Biochemist: What is the target, and where is the site?

Structural biologist: It is subunit IIB of a bacterial PTS sugar transporter, and the site spans two helical stretches and their adjoining loops. Every structure and binding outcome here is a prediction from modelled complexes, not a measurement.

Biochemist: The target sequence is: MAKRLKLLTVCGFGVGTSLILKMTIEKVLKGNGIDAEVTNGDVTTASGAGADVIFTSNELYSQLKGNVSVPVIQIDNFMSSDEISEKALPVINKLI

The starting antibody Fv is: VH: EVQLQQSGAELVKPGASVKLSCTASGFTITDNYIHWVKQRPEKGLEWIGRIFALIGETKYDPKFQDKATITADTSSNTAYLQLSSLTSEDTAVYYCAGTRLLALAYWGQGTTLTVSS VL: DIQMTQSPASLSASVGETVTITCRASGNIINLLAWYQQKQGKSPQLLVYNANKLADGVPSRFSGSGSGTQYSLKINSLQPEDFGSYYCQHSYGIIWTFGGGTKLEIK

Predicted complex (target, then binder):
């Protein structure tokens, strides 16, 4: 039975920035025919969110990496479908 | 039922351009990458590129970047492959394909292009 | 760009035999690999995605395996409808690349 993945976006520049990252991830997943739930989150609650993968910015990467047990993916350009495809799809593919 | 219906066979002269079509039913092309694939018997399958029609984003294999132009018309649920400056090397069957789970899960029936003087 | 080397280029086998087709990637593709079957005069059809997962409706005599740079498609107990061409393809990164293909002929 396939389980729908839960992906969490966390960044330090506010909700608007996390929303941009969420939307770019959703576009990449849709194009590749992958069904997953993408939600925004806060760095202080990320470990309790039940996510399968966390996406974050450079400035939060080290903090999250040390405090969660799931893969953490650092994205530098939140509008780059290419960066997200290259970094995210190998990780997501292992989990689906 | 998901289907990709491609336009009919083409016979064109060298130097011309041609535009092949691929119309989706059972899904909306804004929900999927649409890929184009070339097949000559001696070379097997070659990936040309793909479009994400939702935002008009295209990607191409570099060897087709000056040959192929992929477009889409969301109102007709149709993707297009335009091939320019045709030569005998462009004689092939061209397929469109839709993506699921990082694979080409849905294929059109193919369009035969013959470039002949 | 990651290149795919598929072998063998052609293969003859009898009904009931088991065959294996292999693909080698020039770099780690992290199981982002699909297998396709193409019967004479028809479009390709997806057999396997994610290296080892069968597409809907594919008989269980087909199986995919491998990891890293080495991948295989196995067909147990060949049936007459299995002859045709087989292609691997990686979906790692932006450019997707097919293997050169294997023509499977039934003796």
């Amino acid at each position: 039975m396939a389980k729908r993945l839960k992906l969490l976006t966390v960044c330090g520049f506010g909700v608007g920035t996390s929303l941009i990252l969420k939307m770019t991830i959703e576009k990449v997943l849709k194009g590749n025919g992958i069904d997953a739930e993408v939600t925004n989150g806060d760095v202080t609650t990320a470990s309790g969110a039940g996510a399968d993968v966390i996406f974050t910015s450079n400035e939060l990467y080290s903090q999250l990496k040390g405090n969660v047990s799931v893969p953490v993916i650092q994205i530098d350009n939140f509008m780059s479908s290419d960066e997200i495809s290259e970094k995210a799809l190998p990780v997501i593919n292992k989990l689906i | 039922e998901v289907q990709l219906q491609q336009s009919g066979a083409e016979l064109v002269k060298p130097g011309a351009s041609v535009k092949l079509s691929c119309t989706a039913s059972g899904f909306t092309i804004t929900d999927n990458y649409i890929h184009w694939v070339k097949q000559r018997p001696e070379k097997g399958l070659e990936w040309i590129g793909r479009i994400f029609a939702l935002i008009g984003e295209t990607k191409y294999d570099p060897k087709f970047q000056d040959k192929a132009t992929i477009t889409a018309d969301t109102s007709s649920n149709t993707a297009y492959l335009q091939l320019s400056s045709l030569t005998s090397e462009d004689t092939a069957v061209y397929y469109c394909a839709g993506t699921r789970l990082l694979a080409l899960a849905y294929w059109g029936q193919g369009t035969t292009l013959t470039v002949s003087s | 760009d990651i290149q795919m080397t598929q072998s063998p280029a052609s293969l003859s086998a009898s009904v009931g035999e088991t065959v294996t087709i292999t693909c080698r990637a020039s770099g780690n593709i992290i199981n982002l690999l699909a297998w396709y079957q193409q019967k004479q005069g028809k479009s390709p059809q997806l057999l396997v995605y994610n290296a080892n997962k069968l597409a809907d409706g594919v008989p269980s005599r087909f199986s995919g395996s491998g990891s890293g740079t080495q991948y295989s498609l196995k067909i147990n107990s060949l049936q007459p409808e299995d002859f045709g061409s087989y292609y691997c393809q990686h979906s790692y990164g932006i450019i997707w690349t097919f293997g050169g293909g294997t023509k499977l002929e039934i003796k």

Numbering is sequential along each chain. Binder residues carry VH or VL, and all others are the target's. Would the first change, VH T99L in CDR-H3, hurt the binder's grip?

Structural biologist: The starting design has no reliable pose, so the threonine's partners are unknown. Yes, the change is predicted to weaken binding. The variant cannot be placed reliably either, so contacts offer no explanation. The start remains the reference, meaning the best design so far, on which each round builds.

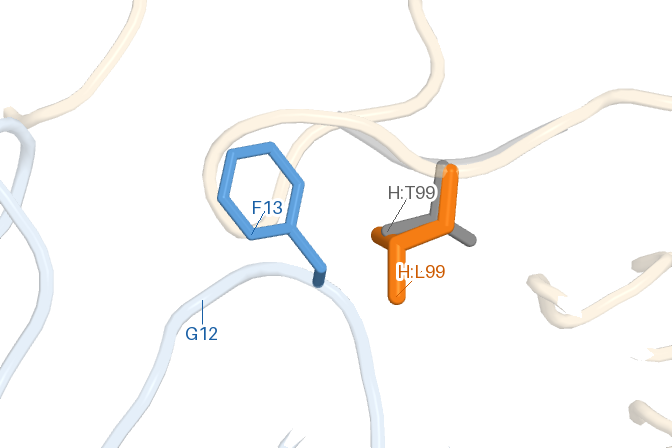
VH T99L near target G12 and F13, with the old binder laid onto the new pose, the old side chain gray, the new one orange and target residues blue. The close-ups each come from a single predicted structure, whose polar contacts are dashed; only those that persist from model to model count as bonds in the text.

Biochemist: Assess whether VH L101N, another CDR-H3 position with unknown partners, damages binding.

Structural biologist: It doesn't; predicted binding improves, and this becomes the reference. A defined pose appears, with VH N101 making backbone-to-backbone hydrogen bonds to target N32 and G33. Those bonds don't use the side chain, so asparagine may help indirectly, by favoring a loop shape that can pair with the target.

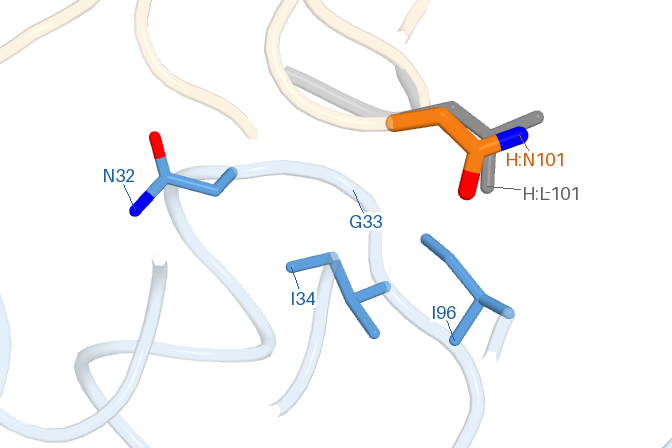
VH L101N with target N32, G33, I34 and I96.

Biochemist: Would VH R100E with VH L102F hurt how this binder sticks?

Structural biologist: In CDR-H3, VH R100 only grazes N32 and G33, while VH L102 bonds backbone to backbone with N32 and nestles against N32, I34, L89 and N93. Yes, the pair is predicted to hurt badly. The pose becomes uncertain. The ring may crowd that pocket, or the charge reversal may unsettle the loop.

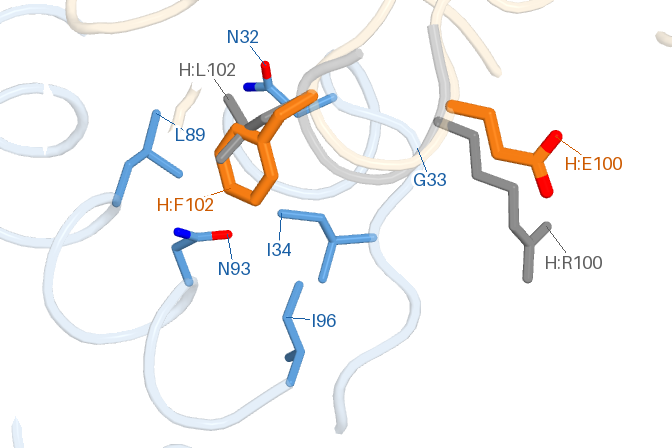
VH L102F and VH R100E with target N32, G33, I34, L89, N93 and I96.

Biochemist: What would you expect VH Y33Q with VL N31S to do to binding?

Structural biologist: VH Y33 in CDR-H1 lies against G31 and N32 and shares a backbone hydrogen bond with G31. The backbone of VL N31, in CDR-L1, bonds to N93. They would probably weaken it greatly. No dependable pose remains. Losing the aromatic cover over glycine is a plausible cause, though neither change is isolated.

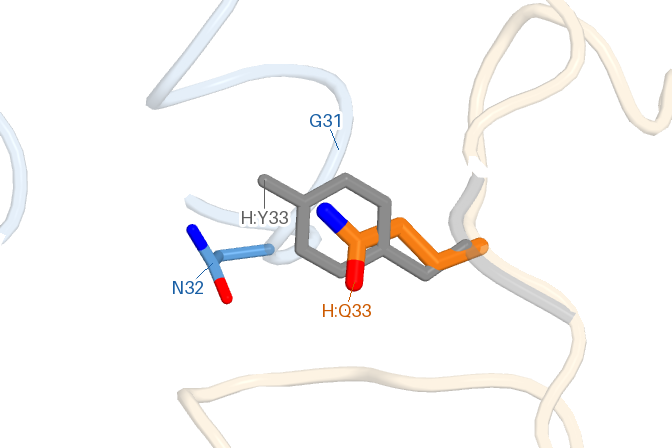
VH Y33Q with target G31 and N32, the variant laid onto the earlier design's pose.

Biochemist: If we swap in VH L54I and VL N50Y, does the binder hold on any differently?

Structural biologist: VH L54 in CDR-H2 just brushes K30. VL N50 in CDR-L2 rests against N93, hydrogen bonding to its backbone and side chain. Yes, the binder is predicted to lose much of its hold. Its placement becomes unclear, perhaps because bulky tyrosine cannot reproduce asparagine's close polar fit, though the isoleucine may contribute.

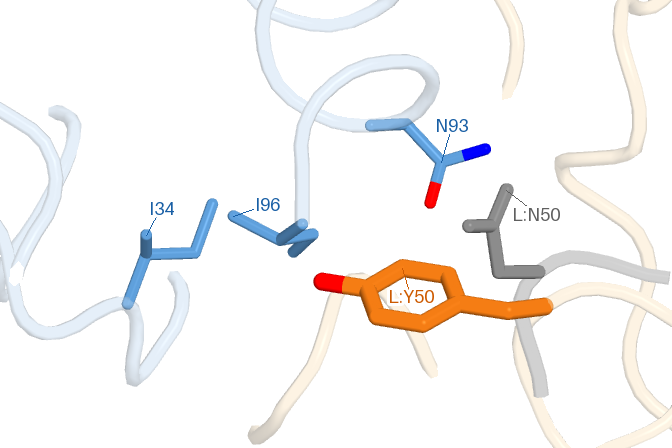
VL N50Y with target I34, N93 and I96.

Biochemist: Is VH T99S with VL L32T expected to increase affinity?

Structural biologist: In the reference, VH T99 sits against target N32, and VL L32 in CDR-L1 against N93. No; a large decrease is expected. The complex has no trustworthy pose. Both side chains shrink, which may loosen the packing, but their effects can't be separated.

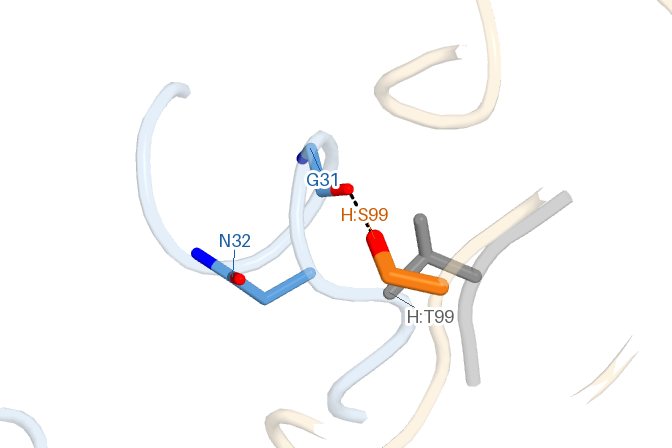
VH T99S with target G31 and N32.

Biochemist: Would VH L54E with VH L102I hurt the grip?

Structural biologist: VH L54 scarcely reaches K30, and VH L102 occupies the pocket of N32, I34, L89 and N93. No, the pair should improve it, and both changes enter the reference. VH E54 forms a salt bridge with K30, while VH I102 keeps the leucine's contacts. The new charge pair is the likelier reason, though isoleucine could also fit better.

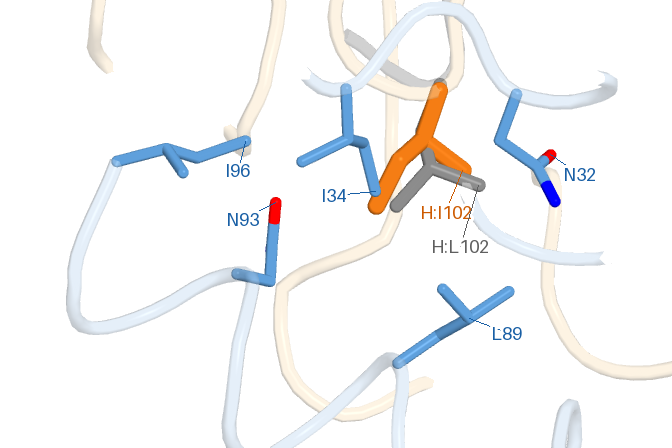
VH L102I with target N32, I34, L89, N93 and I96.

Biochemist: Assess whether VL I30Y damages binding.

Structural biologist: VL I30, in CDR-L1, leans on P90. The change does no damage; modelled binding improves, so it is carried forward. VL Y30 still meets P90, and VL Y92 in CDR-L3 gains packing against E86. Aromatic faces sit well on proline rings, which may explain the gain.

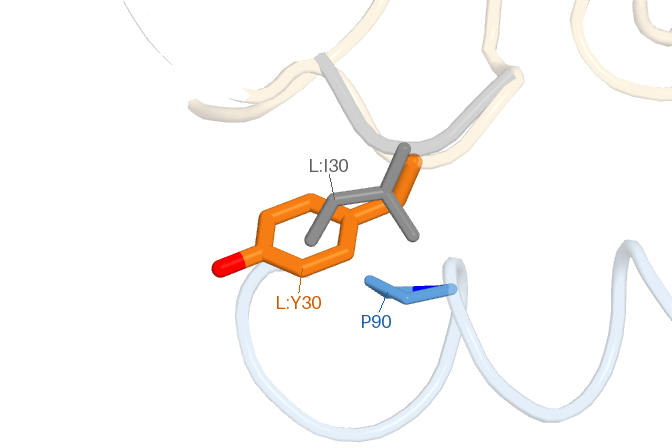
VL I30Y with target P90.

Biochemist: Would VL Y30W, replacing that tyrosine on P90, hurt how the binder sticks?

Structural biologist: No, it is predicted to have no real effect, and tyrosine stays. Tryptophan also covers P90, suggesting that either ring serves. VL K53 gains a hydrogen bond to the I96 backbone, while K27 loses its packing with VH I55 and its salt bridge with VH E57.

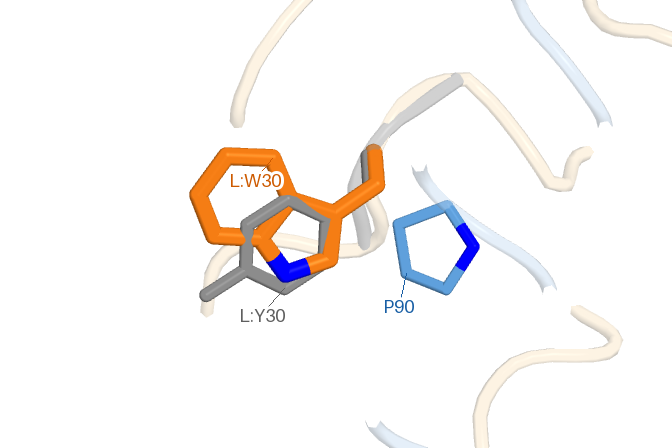
VL Y30W with target P90.

Biochemist: What would you expect from VL L32N?

Structural biologist: The leucine now spans L89, P90 and N93. I'd expect much weaker binding. Asparagine touches only N93, and VL Y92 leaves E86. This short polar side chain probably fails to cover the nonpolar patch around L89.

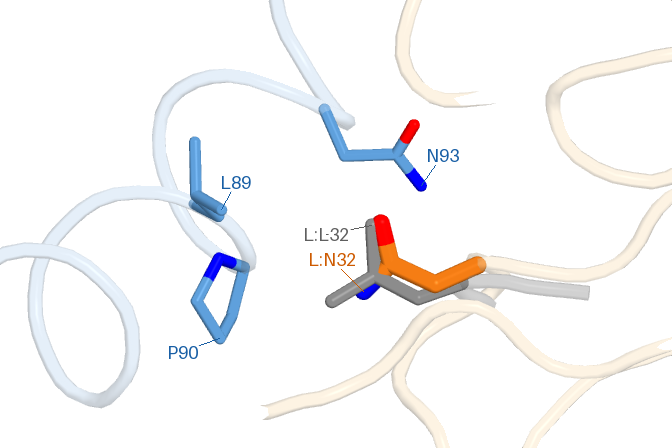
VL L32N with target L89, P90 and N93.

Biochemist: With VH T30S and VH N101E, does the binder hold on differently?

Structural biologist: VH T30 in CDR-H1 skims K30, while VH N101 makes its backbone bonds and now also touches I96. Yes, its predicted hold weakens. The serine has no consistent contact, and the glutamate keeps the bonds but loses I96. A charge may be unwelcome in that loop, though either change could be responsible.

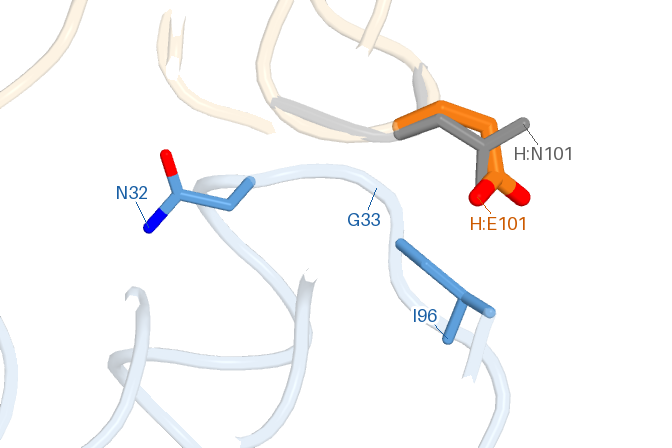
VH N101E with target N32, G33 and I96.

Biochemist: Is VL L32Q with VL N50S expected to increase affinity?

Structural biologist: VL L32 covers L89, P90 and N93, and VL N50 bonds to N93's backbone and side chain. No; little change is expected, and the reference stands. Glutamine keeps L89 and N93, and serine keeps the side-chain bond. VH I102 and VL K53 gain contact with I96, which may compensate. Glutamine reaches L89 where asparagine doesn't, so reach may matter more here than being strictly nonpolar.

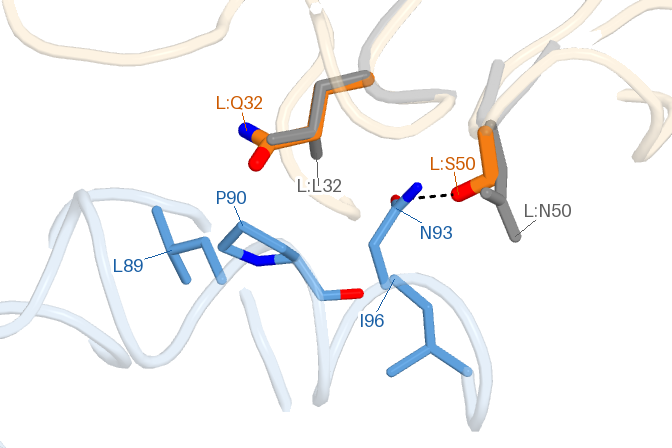
VL L32Q and VL N50S with target L89, P90, N93 and I96.

Biochemist: Would VH Y33A with VH I102V hurt the grip?

Structural biologist: VH Y33 covers G31 and N32, and VH I102 meets N32, I34, L89 and N93. Yes, computed binding weakens sharply. Alanine retains only packing on G31, and valine loses N93. VH F52 also leaves K30 and VL L32 leaves P90, although VH T99 gains a bond to the G31 backbone. Trimming both side chains probably leaves the interface underfilled.

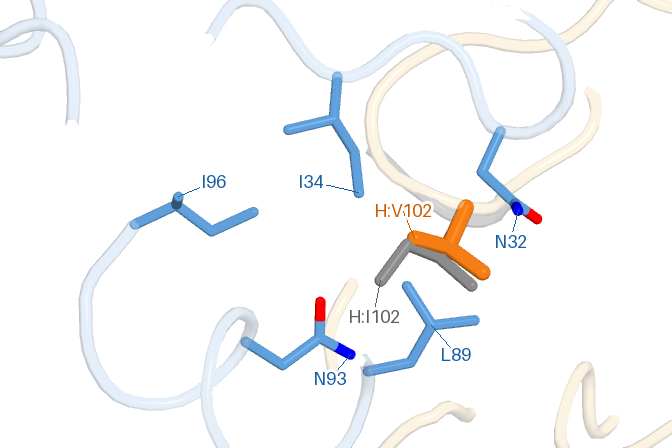
VH I102V with target N32, I34, L89, N93 and I96.

Biochemist: Assess whether VH K59Y with VL N31Y damages binding.

Structural biologist: VH K59 in CDR-H2 forms a salt bridge with D82, and VL N31's backbone bonds to N93. The pair does; predicted binding suffers heavily. Both interactions vanish, and the tyrosines merely graze S81 and N93, respectively. VH D31 gains packing against K30, apparently too little to replace those polar links.

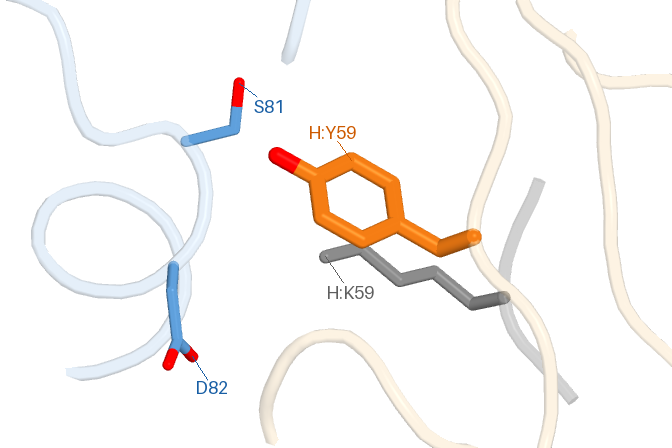
VH K59Y with target S81 and D82.

Biochemist: Would VH I102E, in the pocket of N32, I34, L89 and N93, hurt how it sticks?

Structural biologist: Yes, it's predicted to hurt a great deal. Glutamate keeps the backbone bond and most of the packing but loses N93. VH I55 and VH E57 leave K27, and I96 trades VH N101 for VL K53. The likely cost is burying a charge beside nonpolar I34 and L89.

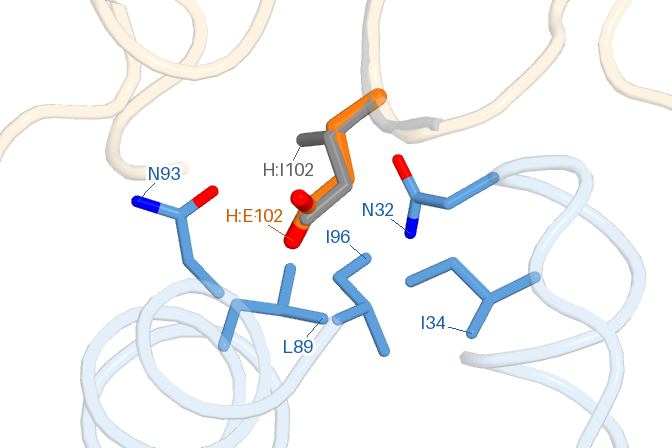
VH I102E with target N32, I34, L89, N93 and I96.

Biochemist: What would you expect VH F52I to do, if anything?

Structural biologist: This CDR-H2 ring lies across K27, K30 and G31. I'd expect the change to weaken binding. Isoleucine makes no lasting contact, VH I55 and VH E57 lose K27, and VH E57 ends up near the like-charged D82. The broad ring seems to cover a surface that isoleucine cannot reach.

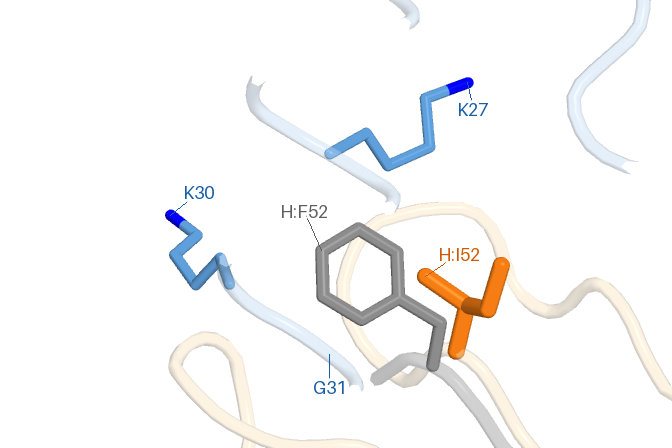
VH F52I with target K27, K30 and G31.

Biochemist: If we swap in VH N32W, does the binder hold on any differently?

Structural biologist: VH N32, in CDR-H1, only brushes K30 and G31. The predicted hold is much as before, so the reference stays. Tryptophan likewise only grazes those two, plus G33, which suggests a peripheral position. VH E54 gains packing on K30, while VH E57 loses K27, VH N101 loses I96 and VH I102 loses N93. Those losses alone therefore probably don't explain the earlier setbacks.

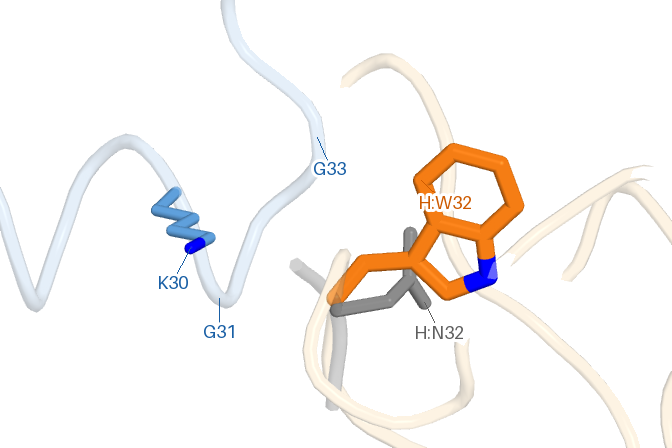
VH N32W with target K30, G31 and G33.

Biochemist: Which design comes out best overall?

Structural biologist: The one carrying VH L54E, VH L101N, VH L102I and VL I30Y. It is predicted to bind far better than the start, with a confidently modelled interface.

Its sequence is: VH: EVQLQQSGAELVKPGASVKLSCTASGFTITDNYIHWVKQRPEKGLEWIGRIFAEIGETKYDPKFQDKATITADTSSNTAYLQLSSLTSEDTAVYYCAGTRNIALAYWGQGTTLTVSS VL: DIQMTQSPASLSASVGETVTITCRASGNIYNLLAWYQQKQGKSPQLLVYNANKLADGVPSRFSGSGSGTQYSLKINSLQPEDFGSYYCQHSYGIIWTFGGGTKLEIK

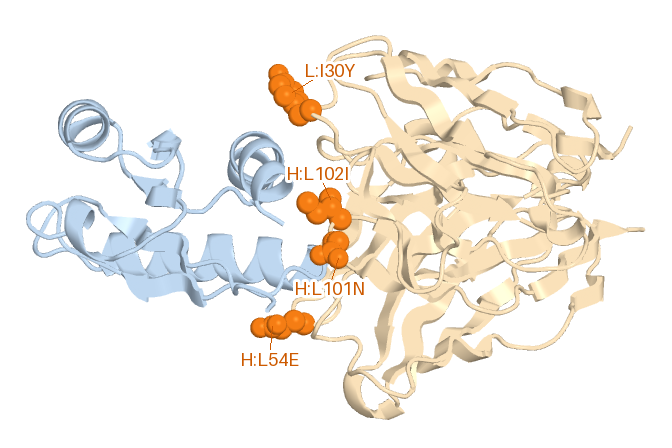
The whole final complex, with the target pale blue, the binder pale orange and side chains that differ from the start as orange spheres.

Biochemist: So what does this target want from a binder?

Structural biologist: The predictions favor backbone pairing with target G31, N32 and G33, supplied by VH Y33, VH N101 and VH I102. They favor asparagine at VH 101, isoleucine or leucine at VH 102 against I34 and L89, and aromatic rings at VH 33 and VH 52 around G31. Complementary charges flank this core, with VH D31 and VH E54 at K30 and VH K59 at D82. On the light chain, they favor an aromatic at VL 30 over P90, enough reach at VL 32 to meet L89, and a small hydrogen-bonding residue at VL 50 for N93.

Single changes argue against glutamate at VH 102, leucine at VH 99 or VH 101, isoleucine at VH 52 and asparagine at VL 32. Paired changes argue, less certainly, against shrinking VH Y33, resizing VH 102, adding glutamate at VH 100 or VH 101, and putting tyrosine at VH 59, VL 31 or VL 50.